Client: Which surface of the target does the binder cover?

Consultant: A mostly helical patch on RimI, the ribosomal protein S18 acetylase from Achromobacter, where small hydrophobic side chains lie among charged ones.

Client: Here are the starting sequences.

Target: MIRHATLADVERLAELARDMHAESRFRELNFNLDKVVVLFAGLVEQENGCMLAVEVGGELVGFLAGGIGEDYFGDDRFSFEYGVYVAPAYRGSMAGPRLVAEFLEWSDERGARYKNMAITTDITTDRTGALYERFGGTNVGNLYSWGL

Binder: MEEQLREIVRYARKALREGGPVDEQVVRVKATILRYLERNGLAEENRELYEEALRLLREVAEKQGLPPV

Co-folded model of the target and the binder:
Amino acid sequence: MIRHATLADVERLAELARDMHAESRFRELNFNLDKVVVLFAGLVEQENGCMLAVEVGGELVGFLAGGIGEDYFGDDRFSFEYGVYVAPAYRGSMAGPRLVAEFLEWSDERGARYKNMAITTDITTDRTGALYERFGGTNVGNLYSWGL
Amino acid sequence: MEEQLREIVRYARKALREGGPVDEQVVRVKATILRYLERNGLAEENRELYEEALRLLREVAEKQGLPPV
């Protein structure tokens, strides 16, 4: 089940973000649990924040954390995500597709002129890209990174 | 950060006014916000609001028998 998170979910979601971090290409970097709790609480409470949870049998097994930004060149608004994650046991389920669908709908409701999702964690990169293209997303470029 | 402090004040005032049970997880999250802001550069203009938020949340925790904030 996909739902918008409440503050009561935030600590469990931050722990799930710690699982994502540990699996990702960022795993050698420091993970600050309190900082993530503060970020997620803000996304839950603020109108321009999006905090989605995947719940199965009372257990949180995935999330999408995102928000609304202002375009660099002007006054248009856009949506973006900080991360999208589904626990390994639930990959291949409808959890991923449902998270994307809900985020895109939320983005439209918030008046986003365009929507960005990025694949930077090195977790299921090809599968996630195919999913985004199925939702009509266009691969608009590459991200290059030094130091990781 | 100012908005999160205002939300804590609103939450705590409502909880104290109504007197019913509160969710310990929510209180814990708000305590984490206060701790994080204090440790990570609380702006001077927010000091008074921070102290009010902390005072109120402590009172909520005390009245509910929760761990001290």

Consultant: The patch includes target L7, A8, V10 and E11, along with D34, K35, V37, V38 and E45. The 69-residue binder meets it mainly through helix 2, with help from helix 1. Every structure and binding verdict here comes from computation rather than experiment. Each mutant is compared with the baseline, the best design so far.

Client: Is the V29I mutant worth synthesizing if my goal is tighter binding?

Consultant: No, it is predicted to bind far worse. Binder V29, in helix 2, rests against target V10 and E11. Isoleucine adds just one methylene group, yet the mutant has no reliable placement on the target, which suggests very little spare room here.

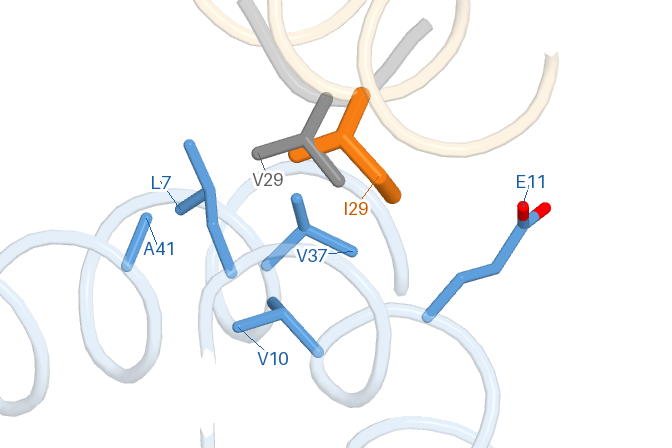
V29I beside target L7, V10, E11, V37 and A41, with the old side chain gray, the new one orange and target residues blue. Here and below, any dashes link polar atoms that lie close in one sampled model; only those that persist from model to model count as bonds in the text.

Client: Pick the right word for the R28E mutant's binding: stronger or weaker?

Consultant: Weaker, and by a large predicted margin. Binder R28, in helix 2, lies against target E11 and forms a salt bridge with it. Glutamate puts a negative charge beside that acid, presumably turning attraction into repulsion. Binder Q25 also loses its hydrogen bond to the backbone of target A8.

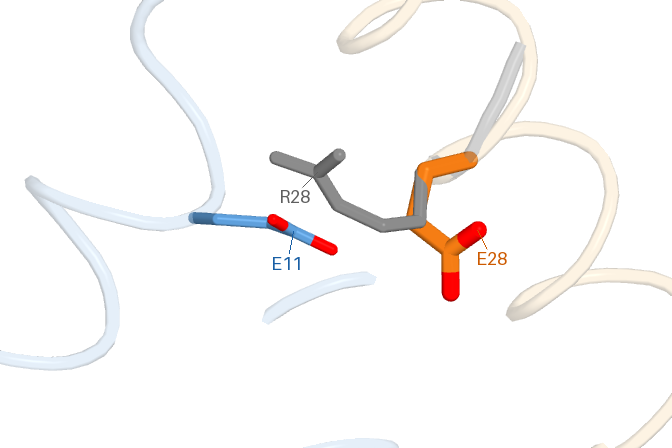
R28E next to target E11.

Client: Gain, loss or no change from Y36Q?

Consultant: A large predicted loss. The ring of binder Y36, further along helix 2, covers target D34, K35 and V38. Glutamine is smaller and more polar, and no convincing complex emerges with it. That stretch of the target probably needs a broad side chain across it.

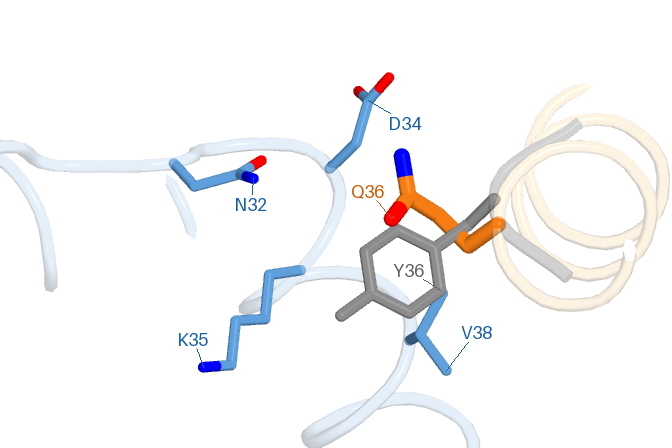
Y36Q with target N32, D34, K35 and V38.

Client: How would R39K change the binder's engagement with the target?

Consultant: It is predicted to weaken engagement sharply, leaving the binder's position uncertain. Binder R39, in helix 2, has no steady contact with the target, and lysine keeps its positive charge, so the contacts don't explain this result.

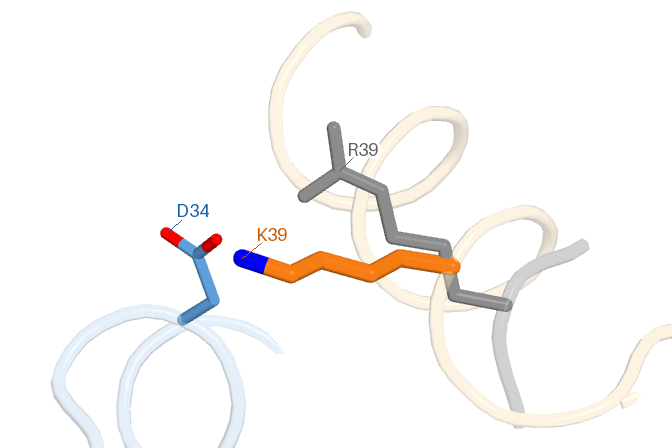
R39K near target D34.

Client: Does the Q4R mutant bind the target more tightly than the baseline does?

Consultant: Yes, more tightly in the prediction, so Q4R enters the baseline. Binder Q4, in helix 1, hydrogen-bonds to the backbone of target V38, and arginine keeps that bond. Its longer reach and positive charge may suit a site near acidic target E45, though no new contact confirms that.

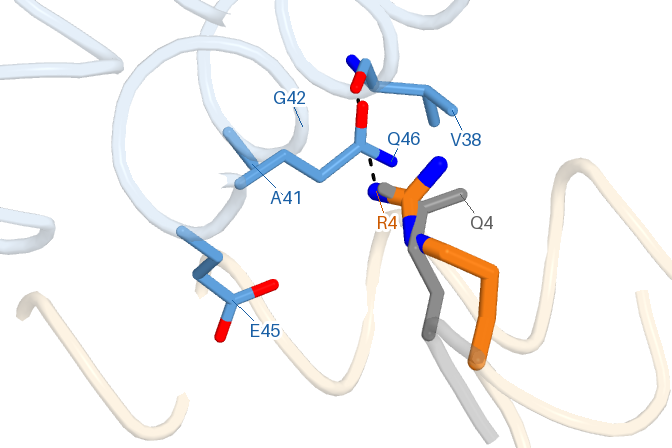
Q4R among target V38, A41, G42, E45 and Q46.

Client: Assess whether the T32I mutant is likely to gain or lose affinity for the target.

Consultant: It is expected to lose affinity. Binder T32, in helix 2, sits against target D34 and V37. Isoleucine keeps those contacts and reaches E11 too, but binder V29 loses touch with E11, and binder Q25 loses its bond to the A8 backbone. The extra bulk seems to make a contact at its neighbors' expense.

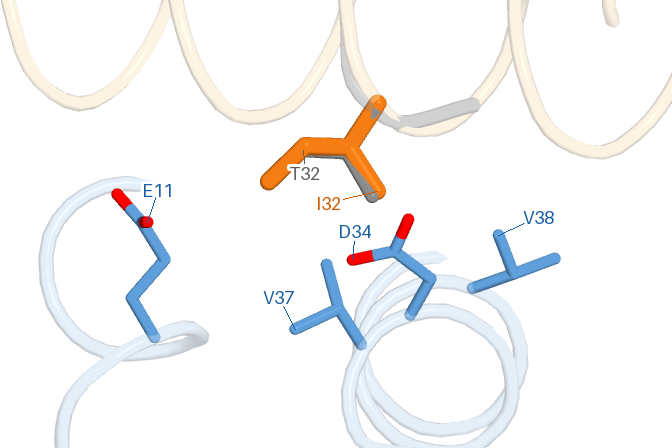
T32I with target E11, D34, V37 and V38.

Client: If I want tighter binding, is R4I worth making?

Consultant: No, it is predicted to bind worse. Binder R4 donates a hydrogen bond to the backbone of target V38. The isoleucine side chain has no donor and makes no lasting target contact, which probably accounts for the drop. The baseline keeps R4.

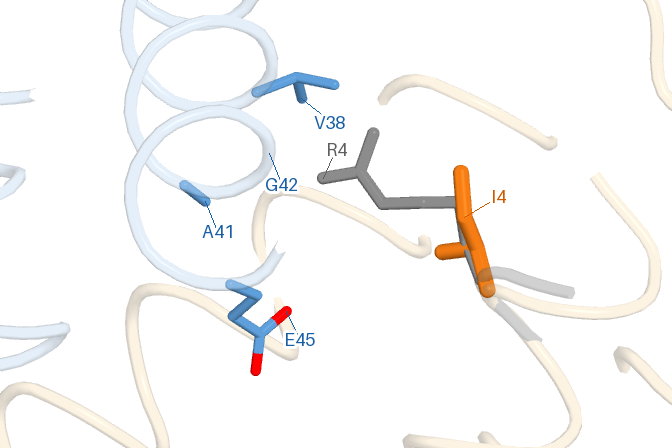
R4I facing target V38, A41, G42 and E45.

Client: Stronger or weaker with K63R?

Consultant: Neither; predicted binding is about equal. Binder position 63 is in helix 3, away from the interface, and neither lysine nor arginine holds a contact with the target. The baseline keeps K63.

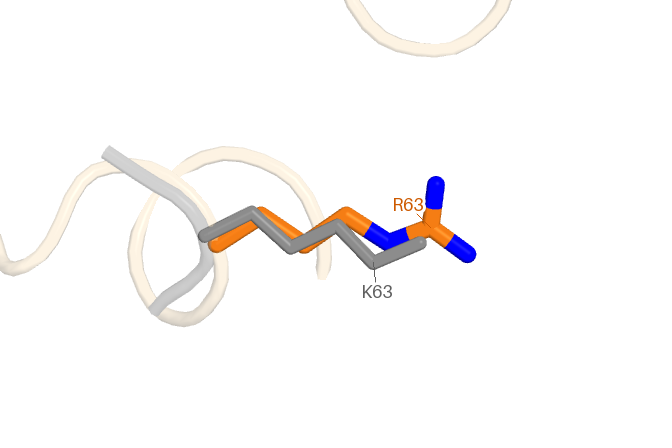
K63R, with no target residue close enough to be drawn.

Client: Is R4S/D23Y a gain, a loss or no change?

Consultant: A large predicted loss, with no dependable binding arrangement. Serine is probably too short to reproduce the bond from binder R4 to the target V38 backbone. Binder D23, in a loop, only grazes target A8, and tyrosine adds considerable bulk there. The replacements come together, so neither can be blamed alone.

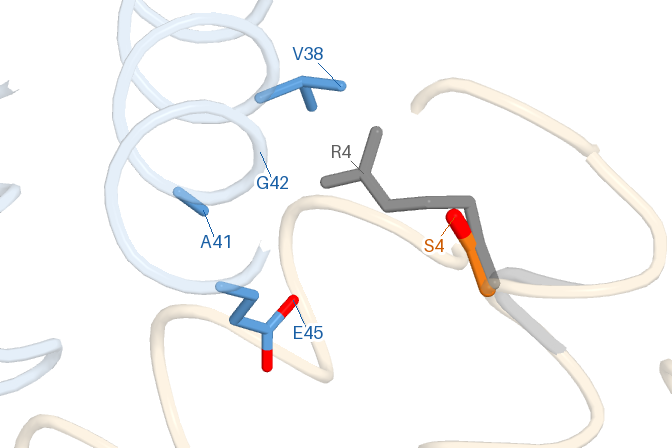
R4S near target V38, A41, G42 and E45, with the mutant laid onto the earlier design's pose.

Client: What would V26L do to engagement with the target?

Consultant: It weakens predicted engagement greatly. Binder V26, early in helix 2, nestles against target L7 and A8. Leucine still touches both, but binder V29 comes away from target V10. The longer side chain may prop the helix off the surface, spoiling the fit one turn along.

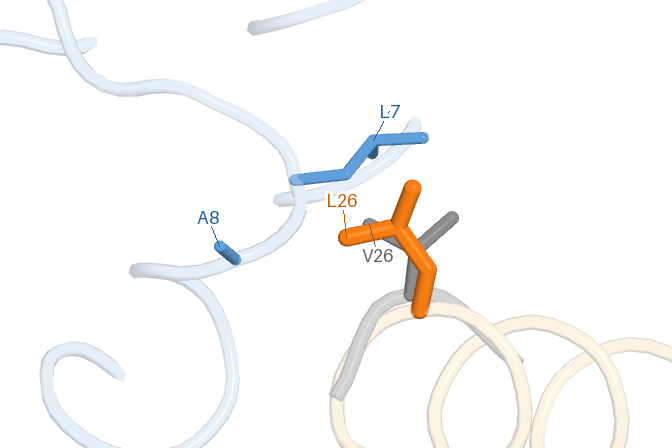
V26L against target L7 and A8.

Client: Does the I33K mutant bind more tightly than the baseline?

Consultant: No, it is predicted to bind far less tightly. Binder I33, in helix 2, makes a hydrophobic contact with target V38. Lysine trades that for a salt bridge with target E45, and binder R4 loses its bond to the V38 backbone. The new charge pair apparently cannot repay what is lost around V38.

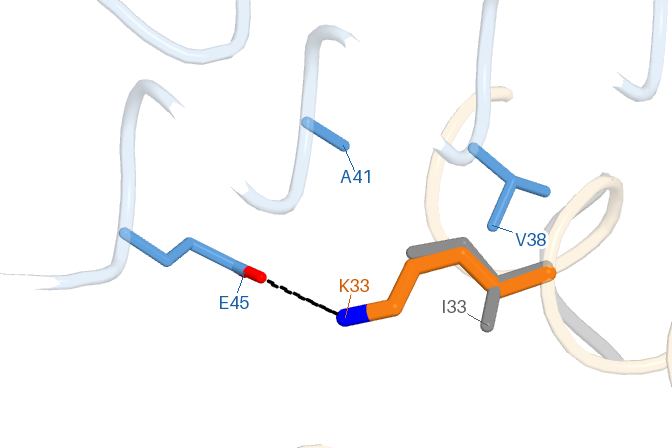
I33K with target V38, A41 and E45.

Client: Is the V29F mutant likely to gain or lose affinity?

Consultant: It is expected to lose a great deal. In the current baseline, binder V29 fits against target V10, E11 and V37. With phenylalanine, the binder finds no well-defined position. Isoleucine fares similarly, so the likely problem is size: both are hydrophobic, but both are larger than valine.

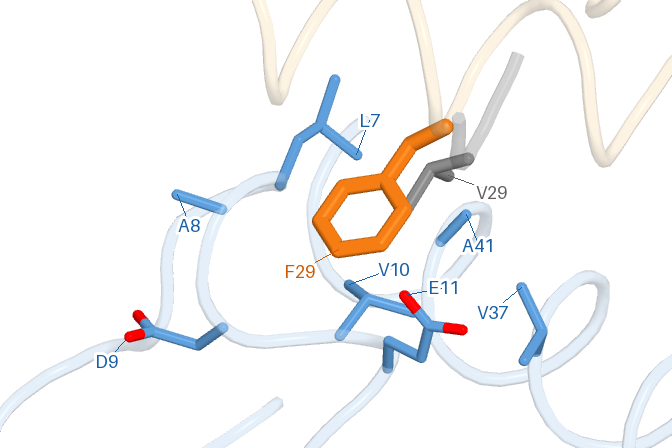
V29F amid target L7, A8, D9, V10, E11, V37 and A41.

Client: Is the E7R/K30Y mutant worth synthesizing for tighter binding?

Consultant: Yes, likely worth it: predicted binding improves, and both replacements join R4 in the baseline. Binder E7, in helix 1, holds a negative charge close to target E45. Arginine removes that pairing, lies along E45 and hydrogen-bonds to its backbone. In helix 2, binder K30 gives up its salt bridge with E45, but tyrosine hydrogen-bonds to that residue and leans on target L7. Binder R4 also settles against target V38. Relieved repulsion and added packing could both help, and neither replacement is tested alone.

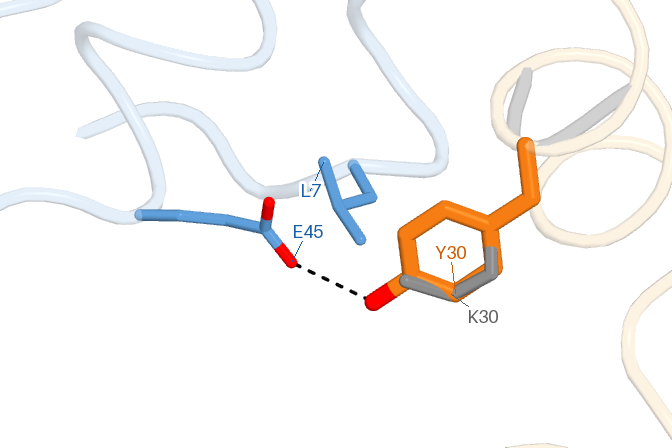
K30Y with target L7 and E45.

Client: Which word fits the R4V/Y36W mutant's binding, stronger or weaker?

Consultant: Weaker, according to the prediction. Valine loses the hydrogen bond and packing that binder R4 has with target V38, and only brushes E45. Tryptophan covers target D34, K35 and V38, as binder Y36 does. The R4I result makes position 4 a plausible culprit, but the effect of tryptophan alone is unknown.

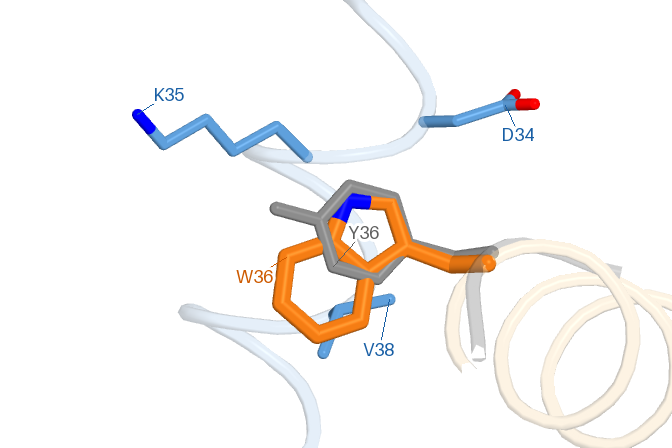
Y36W over target D34, K35 and V38.

Client: Does Q25K bring a gain, a loss or no change?

Consultant: A predicted gain, and Q25K is added to the baseline. Binder Q25, early in helix 2, touches target A8 and hydrogen-bonds to its backbone. Lysine keeps the touch and drops the bond, so the contacts don't explain the improvement. A positive charge near target E11 might help, although no salt bridge appears.

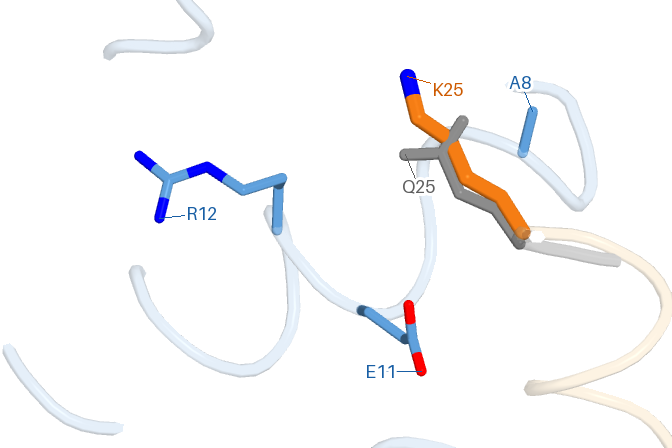
Q25K near target A8, E11 and R12.

Client: How would R39P change engagement?

Consultant: It is predicted to weaken it, so the baseline keeps R39. That binder arginine now just skims target D34, while proline has no steady contact. Proline may disturb the end of helix 2, but lysine also does badly here, so helix disruption is unlikely to be the whole explanation.

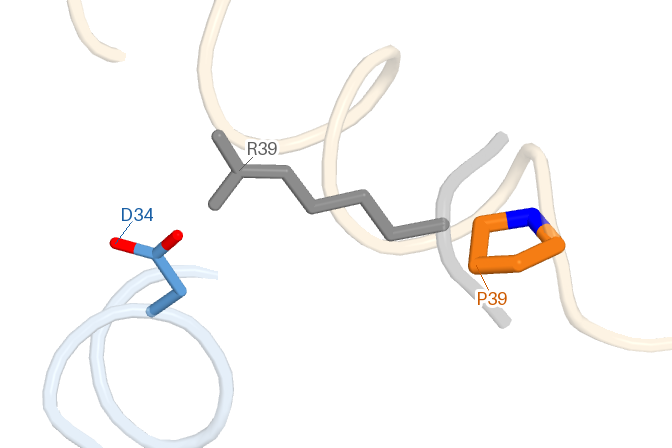
R39P near target D34.

Client: Which design comes out best overall?

Consultant: The one carrying Q4R/E7R/Q25K/K30Y. It is predicted to bind far better than the starting design, and its modelled interface is well defined.

Final binder: MEERLRRIVRYARKALREGGPVDEKVVRVYATILRYLERNGLAEENRELYEEALRLLREVAEKQGLPPV

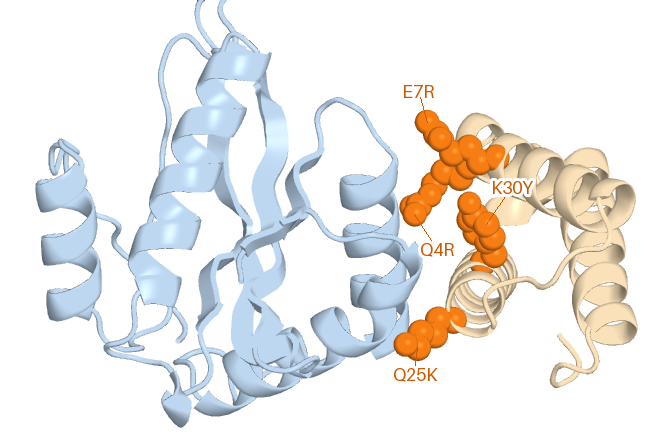
The whole final complex, with the target pale blue, the binder pale orange and side chains that differ from the start as orange spheres.

Client: So what does this target want from a binder?

Consultant: The predictions favor a closely fitted helix 2 with compact side chains at its center: binder V26 against target L7 and A8, V29 against V10, and T32 against D34 and V37. They also favor hydrophobic I33 over lysine, and an aromatic ring at binder position 36 across target D34, K35 and V38.

Around that core, they favor positive charges facing the target's acids. Binder R28 pairs with E11, and R35 pairs with D34, though R35 is never varied. Binder position 4 does best with arginine, a long donor that reaches the target V38 backbone. Binder R7 and Y30 are favored as a pair around target E45, and lysine is preferred to glutamine at binder position 25, beside target A8.

The predictions argue against extra bulk at binder positions 26, 29 and 32, an acid facing target E11, and side chains at position 4 that give up the backbone bond. They also favor leaving binder R39 alone, even though it makes so little contact.